Fitting a minibinder to a clostridial FeS cluster biogenesis protein

How does a binder cover greasy side chains without stranding the polar groups beside them? That is the problem on this FeS cluster biogenesis domain-containing protein from Clostridium, whose strands and loops mix phenylalanine and isoleucine with lysine, glutamine and serine. All structures and binding effects here come from computation, not from measurement.

The target: MNIVFDEKVKKALLELLKDTSADYIRIKPFRGCGKPAYQISISFKGKKDDEEKINEINFVFSKEDRDIIDNIEIKYDKDIYNDGFYIRKIL

The starting binder, 92 residues long: GPGGYETLTLRFKPADDDDDDDEYRTVTIQFPQALINRYRDRLAKAAEDWEDLLFAESQIRNNIVRALSRQKIKVDGDEVDQILEQAKARIQ

Co-folded model of the target and the binder:
Amino acid sequence: MNIVFDEKVKKALLELLKDTSADYIRIKPFRGCGKPAYQISISFKGKKDDEEKINEINFVFSKEDRDIIDNIEIKYDKDIYNDGFYIRKIL
Amino acid sequence: GPGGYETLTLRFKPADDDDDDDEYRTVTIQFPQALINRYRDRLAKAAEDWEDLLFAESQIRNNIVRALSRQKIKVDGDEVDQILEQAKARIQ
């Protein structure tokens, strides 16, 4: 499982998890008619999830989504409208 | 943003060994009005930029998880999904 993110993203992910009992960052892929999109949120682990610890961040995702989530890059840019995360597939 | 909240009482079926039992638990969650308004706005514009809707939804989900944490309600990810889908139905 390859999930790439820098220290700015890591800090933003830890801030999402702050002051909650949720220990996981969930990545959920969406397949539309165009390119896939990804949603990132805080989460608890469910029964159909796999987990991966990467660079001290605990990720969860559905077992069936493992291949779609492999080889992604997470970006965080406070200059983007919504002050949000941006996720894309790496080649 | 607005200082108001919308309070929703939401139901979920516990993930325990109650698969033959129809009992639901309820949880009452406050959603900042600004968060609800953003979700509604992005829902109305989803045909143009559905990725903004996904971001707005993730903020609703995060609010649910944080509220459950503050109330010390123990759930798993599948139960959060039930709560989220009901919240989305009530909001739209």

Each variant changes the binder and is compared with the template, the best design so far. The starting binder, which meets the target mainly through its second helix, is the first template.

What happens with aspartate in place of Glu51, a second-helix residue resting against the target's Ala37? The variant ranks about the same, and the template stays. Asp51 only grazes Ala37, and the binder's Trp50 loses that residue, so these contacts seem to be worth little.

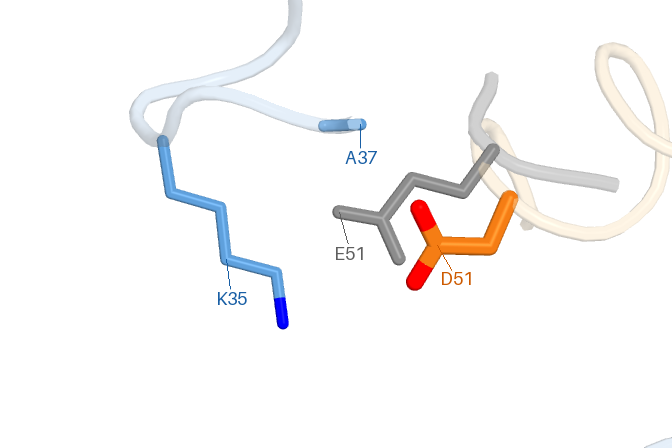
Aspartate in place of Glu51 near the target's Lys35 and Ala37, with the old side chain gray, the new one orange and target residues blue. In every panel, a dashed line is a polar contact in that particular model; the description keeps to bonds found in a majority of the models.

What about asparagine in place of Arg42 together with valine in place of Asn62? Arg42, in the first helix, hydrogen-bonds to the target's Asn82; Asn62, in the second, lies against the target's Ser41 and Ile42 and bonds to the Ile42 backbone. The pair is predicted to diminish binding. Asn42 makes no lasting contact, and Val62 keeps the packing but has no polar side chain to offer. Either lost bond could be responsible.

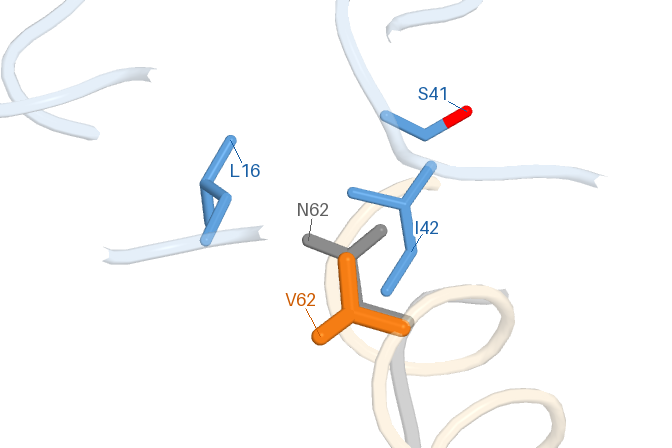
Valine in place of Asn62, with the target's Leu16, Ser41 and Ile42.

How does phenylalanine fare in place of Leu54, which touches the target's Phe30 from the second helix and makes a backbone hydrogen bond to its Gln39? It is predicted to boost binding, and this variant becomes the template. The ring keeps both interactions and spreads over the target's Lys28, Pro29, Ala37, Tyr38 and Gln39, while the binder's Glu57 gains a salt bridge to Lys28. A broad, flat side chain probably covers this patch more fully.

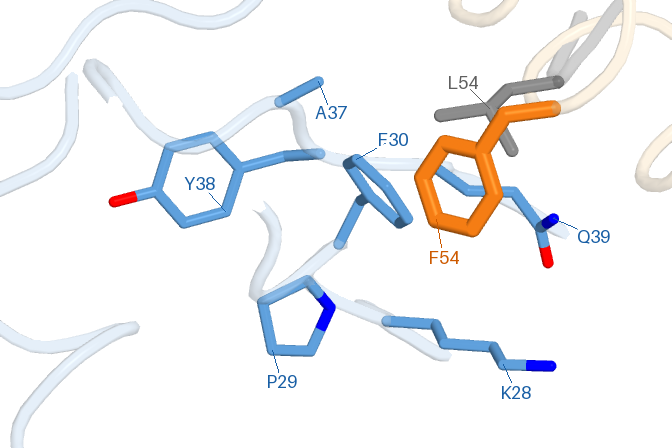
Phenylalanine in place of Leu54, with the target's Lys28 to Phe30 and Ala37 to Gln39.

Gln59, on the same helix, hydrogen-bonds to the target's Asp83. What does arginine in place of Gln59 do? The ranking hardly moves, and the template stands. Arg59 forms a salt bridge with Asp83, but the attraction may only repay the cost of drawing both charges out of water.

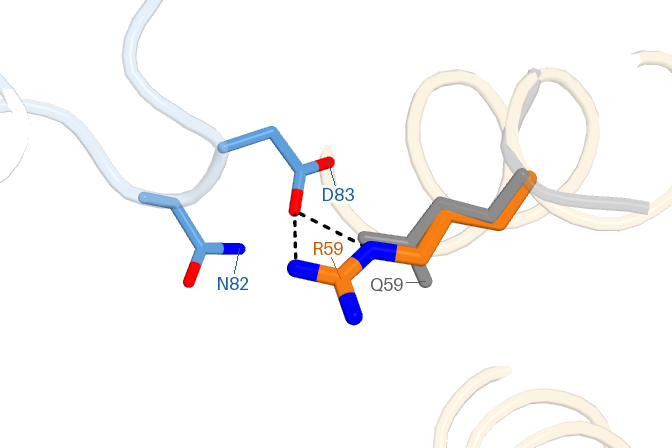
Arginine in place of Gln59, with the target's Asn82 and Asp83.

And asparagine in place of Gln59, a shorter amide facing the same aspartate? Predicted binding is again about level, so glutamine stays. Asn59 scarcely reaches the target's Asp83, which suggests that little depends on this link.

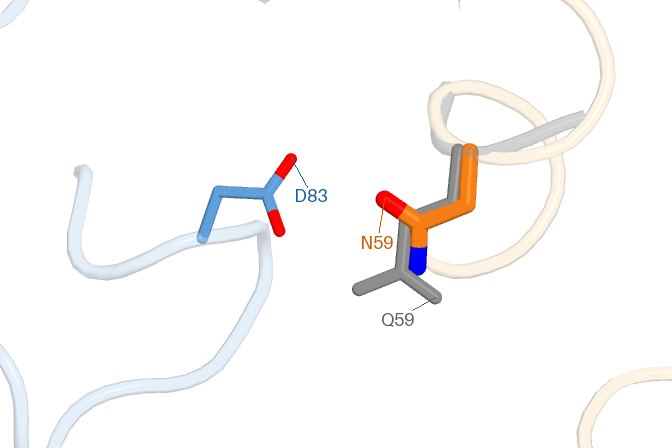
Asparagine in place of Gln59, with the target's Asp83.

What follows from isoleucine in place of Glu51, the acid beside the target's Ala37? This variant ranks worse. Ile51 leans on the target's Phe30 instead, the binder's Phe54 loses Ala37, and its Phe55 picks up the target's Gln39 and Tyr81. The branched, greasy side chain may unsettle the neighboring rings.

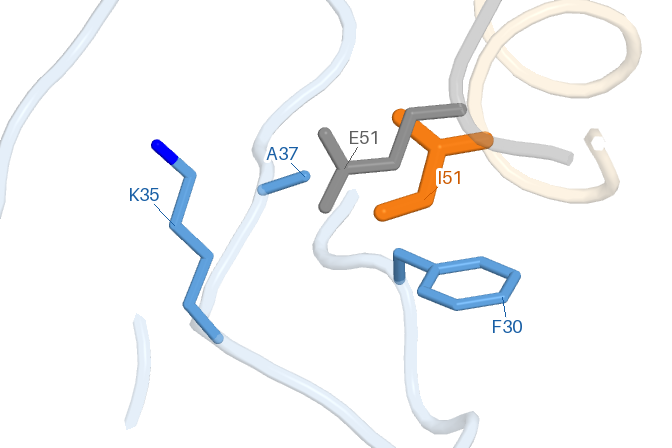
Isoleucine in place of Glu51, with the target's Phe30, Lys35 and Ala37.

What if we combine leucine in place of Phe54 with tryptophan in place of Arg66? Phe54 covers the patch around the target's Phe30; Arg66, farther along the helix, lies against the target's Thr20 and Ile42 and bonds to its Leu16 backbone. Binding is predicted to diminish. The binder shifts on the target, with Leu54 just brushing Phe30 and Trp66 just brushing Ile42. Both grips loosen together, so we cannot apportion the loss.

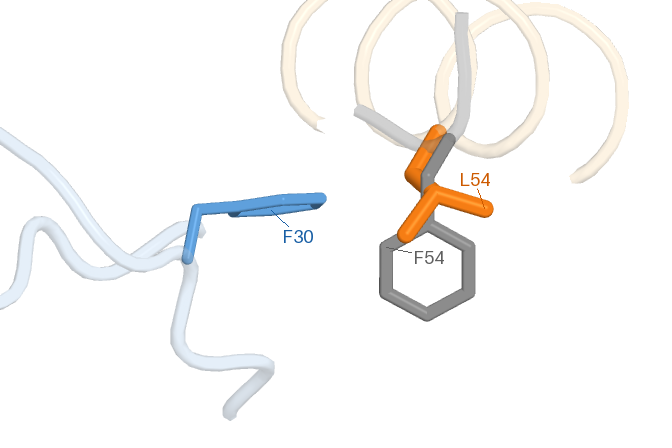
Leucine in place of Phe54 near the target's Phe30, with the old binder laid onto the new pose.

How much difference does a hydroxyl make, with tyrosine in place of Phe54 on that same patch? The variant ranks far worse. Tyr54 retains only the target's Phe30 and the backbone bond to its Gln39. Presumably the hydroxyl finds neither room nor a partner, and keeps the ring from settling.

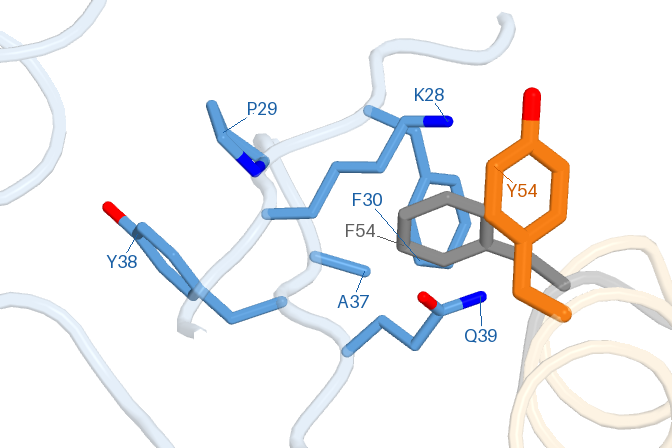
Tyrosine in place of Phe54, with the target's Lys28 to Phe30 and Ala37 to Gln39.

Glu57 pairs with the target's Lys28 and hydrogen-bonds to its Gln39, while Val80, in the third helix, touches its Phe44. What comes of leucine in place of Glu57 plus tryptophan in place of Val80? Together they are predicted to diminish binding sharply. Trp80 keeps Phe44 and adds hydrogen bonds to the target's Ser43 and the Phe44 backbone, but Leu57 makes neither of glutamate's polar links, and the binder's Phe54 loses Lys28. The missing charge, the added bulk or both may be the cause.

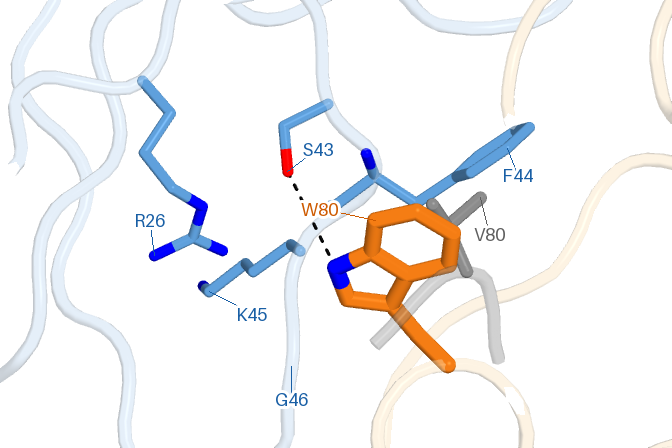
Tryptophan in place of Val80 near the target's Arg26 and Ser43 to Gly46, with the old binder laid onto the new pose.

What about serine in place of Ala15, a loop residue with no regular target contact, along with glycine in place of Ser58, which sits against the target's Gln39? This variant ranks better and becomes the template. Ser15 makes a backbone hydrogen bond to the target's Lys47, Gly58 lightly touches its Gln39 and Ser41, and the binder's Arg61 gains a bond to Gln39. Glycine may make room for the helix to settle, though the loop contact could equally explain the gain.

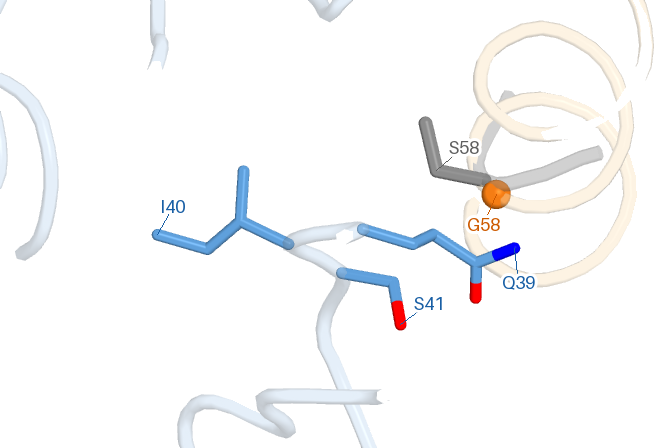
Glycine in place of Ser58, with the target's Gln39, Ile40 and Ser41.

Where do we land with leucine in place of Glu51 and threonine in place of Ser69? Glu51 touches the target's Ala37; Ser69, late in the second helix, lies against its Thr20 and hydrogen-bonds to its Ser21. The variant ranks far worse. Thr69 preserves serine's contacts, whereas Leu51 adds the target's Phe30 and the binder's Trp50 loses Ala37. Suspicion falls on leucine, though it is not tested alone.

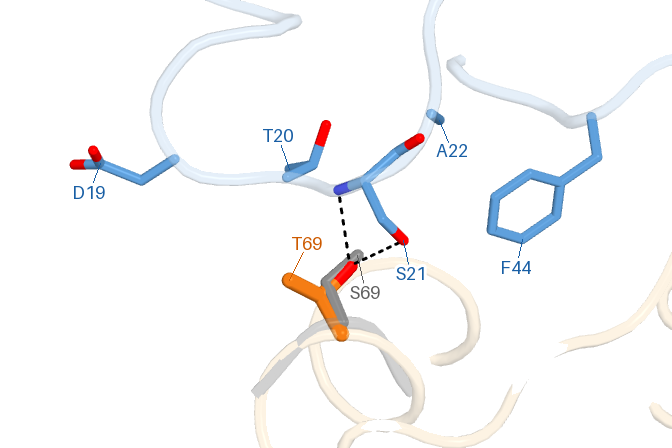
Threonine in place of Ser69, with the target's Asp19 to Ala22 and Phe44.

Suppose leucine in place of Glu51, by the target's Ala37, comes instead with serine in place of Gln86, a third-helix residue without a stable target contact. What then? The prediction is for diminished binding. Ser86 stays clear of the target, Leu51 again reaches its Phe30, and the binder's Glu57 and Arg61 lose their bonds to the target's Gln39 and Ser41, respectively. A greasy residue at 51 may disturb contacts farther along the helix.

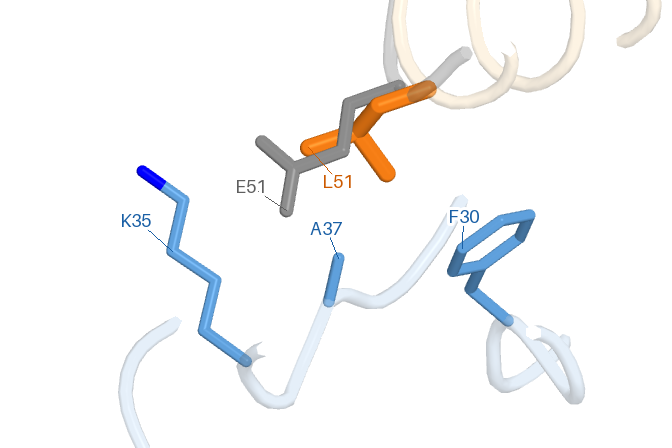
Leucine in place of Glu51, with the target's Phe30, Lys35 and Ala37.

What does leucine in place of Phe54 do on its own, where the ring spans the target's Lys28 to Phe30 and Ala37 to Gln39? It ranks worse. Leu54 holds only Phe30 and the backbone bond to Gln39, and the binder's Glu57 loses its salt bridge. This mirrors the opposite change and suggests that the ring also helps position that charge pair.

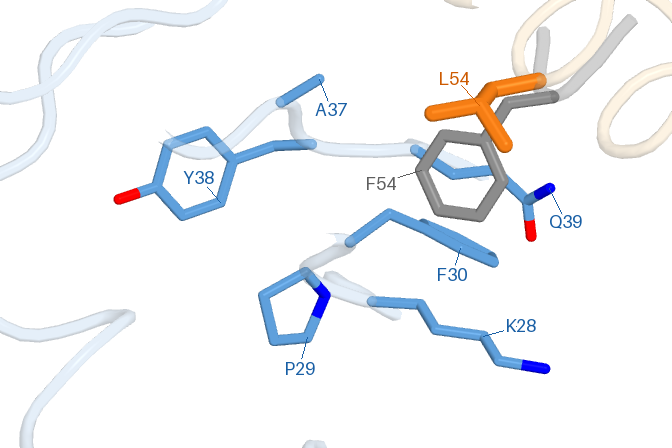
Leucine in place of Phe54, with the target's Lys28 to Phe30 and Ala37 to Gln39.

Asp76, in a binder loop, skims the target's Phe44, Lys45 and Lys47. How does methionine in place of Asp76 fare? It is predicted to diminish binding. Met76 settles against the target's Gly46 and Lys47, but the binder's Arg61 loses its bonds to the target's Gln39 and Ser41. Near lysines, even a loosely placed negative charge may be worth more than extra packing.

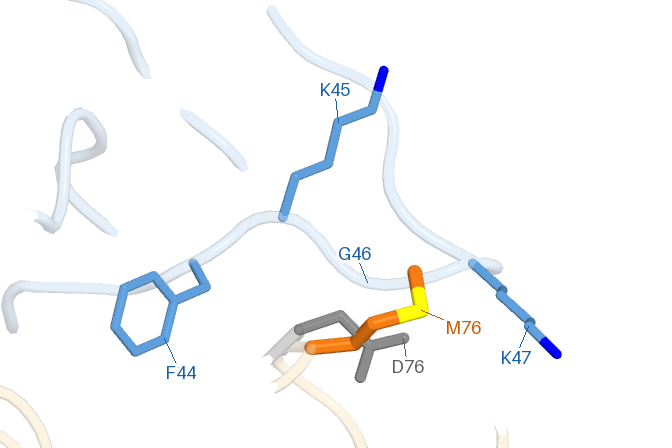
Methionine in place of Asp76, with the target's Phe44 to Lys47.

What of glutamine in place of Val65, which rests on the target's Ile42 and Phe44 from the second helix? The variant ranks far worse. Gln65 keeps Ile42 but loses Phe44, and the binder's Glu57 salt bridge breaks. A polar amide is probably a poor match for two greasy side chains.

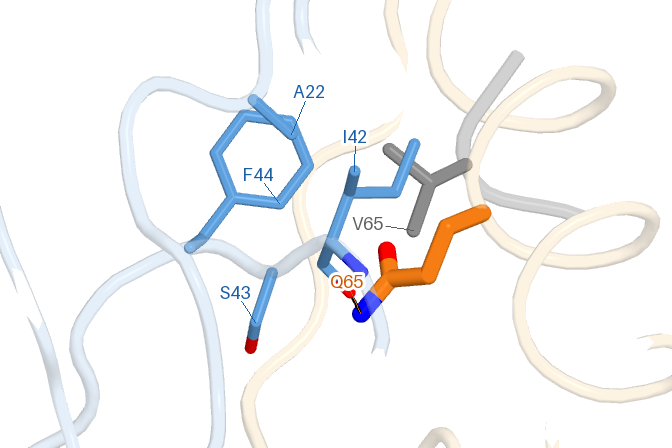
Glutamine in place of Val65, with the target's Ala22 and Ile42 to Phe44.

What happens with tyrosine in place of Phe12, a strand residue that holds no target contact, plus leucine in place of Glu51, next to the target's Ala37? Predicted binding diminishes greatly. Tyr12 also stays off the target, while Leu51 trades Ala37 for the target's Phe30. Leucine is again a suspect, though tyrosine might disturb the binder's own fold.

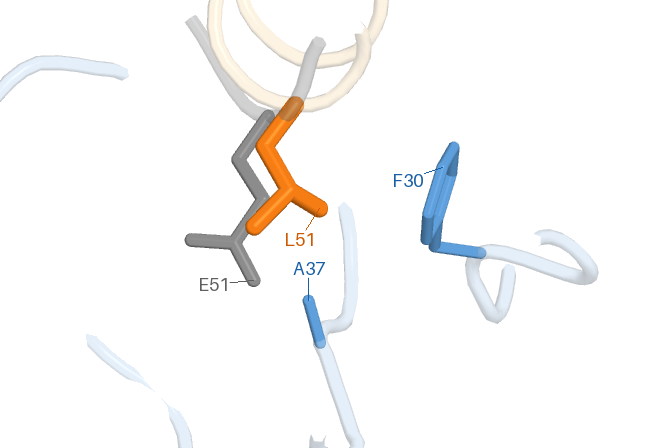
Leucine in place of Glu51, with the target's Phe30 and Ala37.

And proline in place of Trp50, which touches the target's Phe30 and Ala37, with threonine in place of Ser69, which bonds to its Ser21? The variant ranks about level with the template, which stays. Pro50 keeps Phe30, the binder's Phe55 picks up Ala37, and Thr69 holds serine's contacts. Unless the changes cancel out, both are tolerated, pointing again to Leu51 in the earlier pairing with threonine.

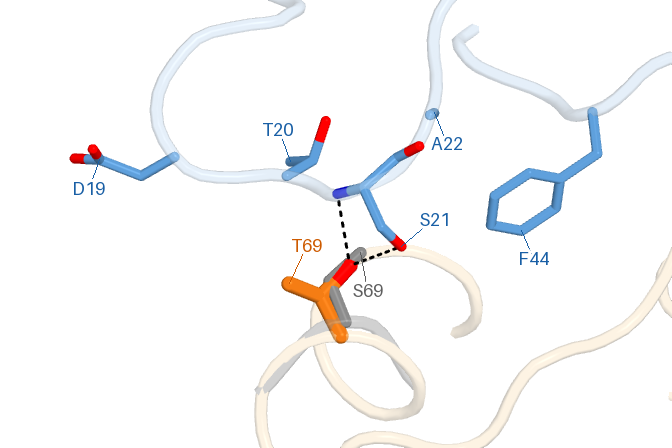
Threonine in place of Ser69, with the target's Asp19 to Ala22 and Phe44.

The best design overall carries Ser15, Phe54 and Gly58. It ranks far better than the start, and its interface is predicted with confidence.

Its sequence: GPGGYETLTLRFKPSDDDDDDDEYRTVTIQFPQALINRYRDRLAKAAEDWEDLFFAEGQIRNNIVRALSRQKIKVDGDEVDQILEQAKARIQ

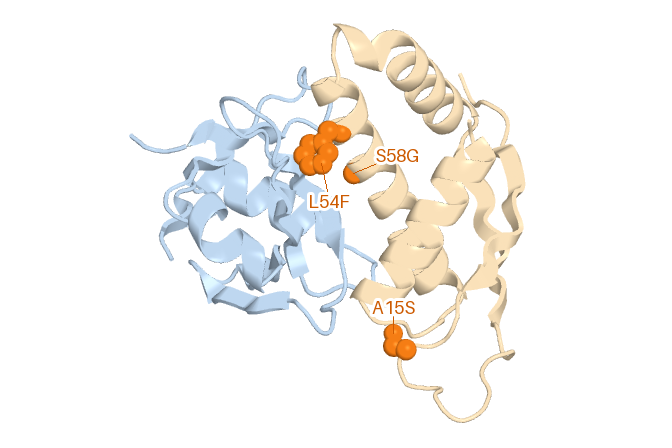
The final complex, target pale blue and binder pale orange, with side chains that differ from the start as orange spheres.

So what does this target want? The predictions favor a helix with two nonpolar anchors: phenylalanine at binder position 54, over the target's Pro29, Phe30 and Tyr38, and valine at 65, against its Ile42 and Phe44. They disfavor leucine or tyrosine at the first and glutamine at the second.

Around these anchors they favor keeping the binder's polar partners: Glu57 for the target's Lys28, Arg61 for its Gln39 and Ser41, Asn62 and Arg66 for its backbone, and a small hydroxyl at 69 for its Ser21, though none of these is tested alone. Glycine at 58 and serine at 15 are favored as a pair, and positions 50 and 59 appear forgiving. Avoid trading the acids at binder positions 51 and 76 for greasy side chains, since every variant that does so ranks worse, even where it gains contacts.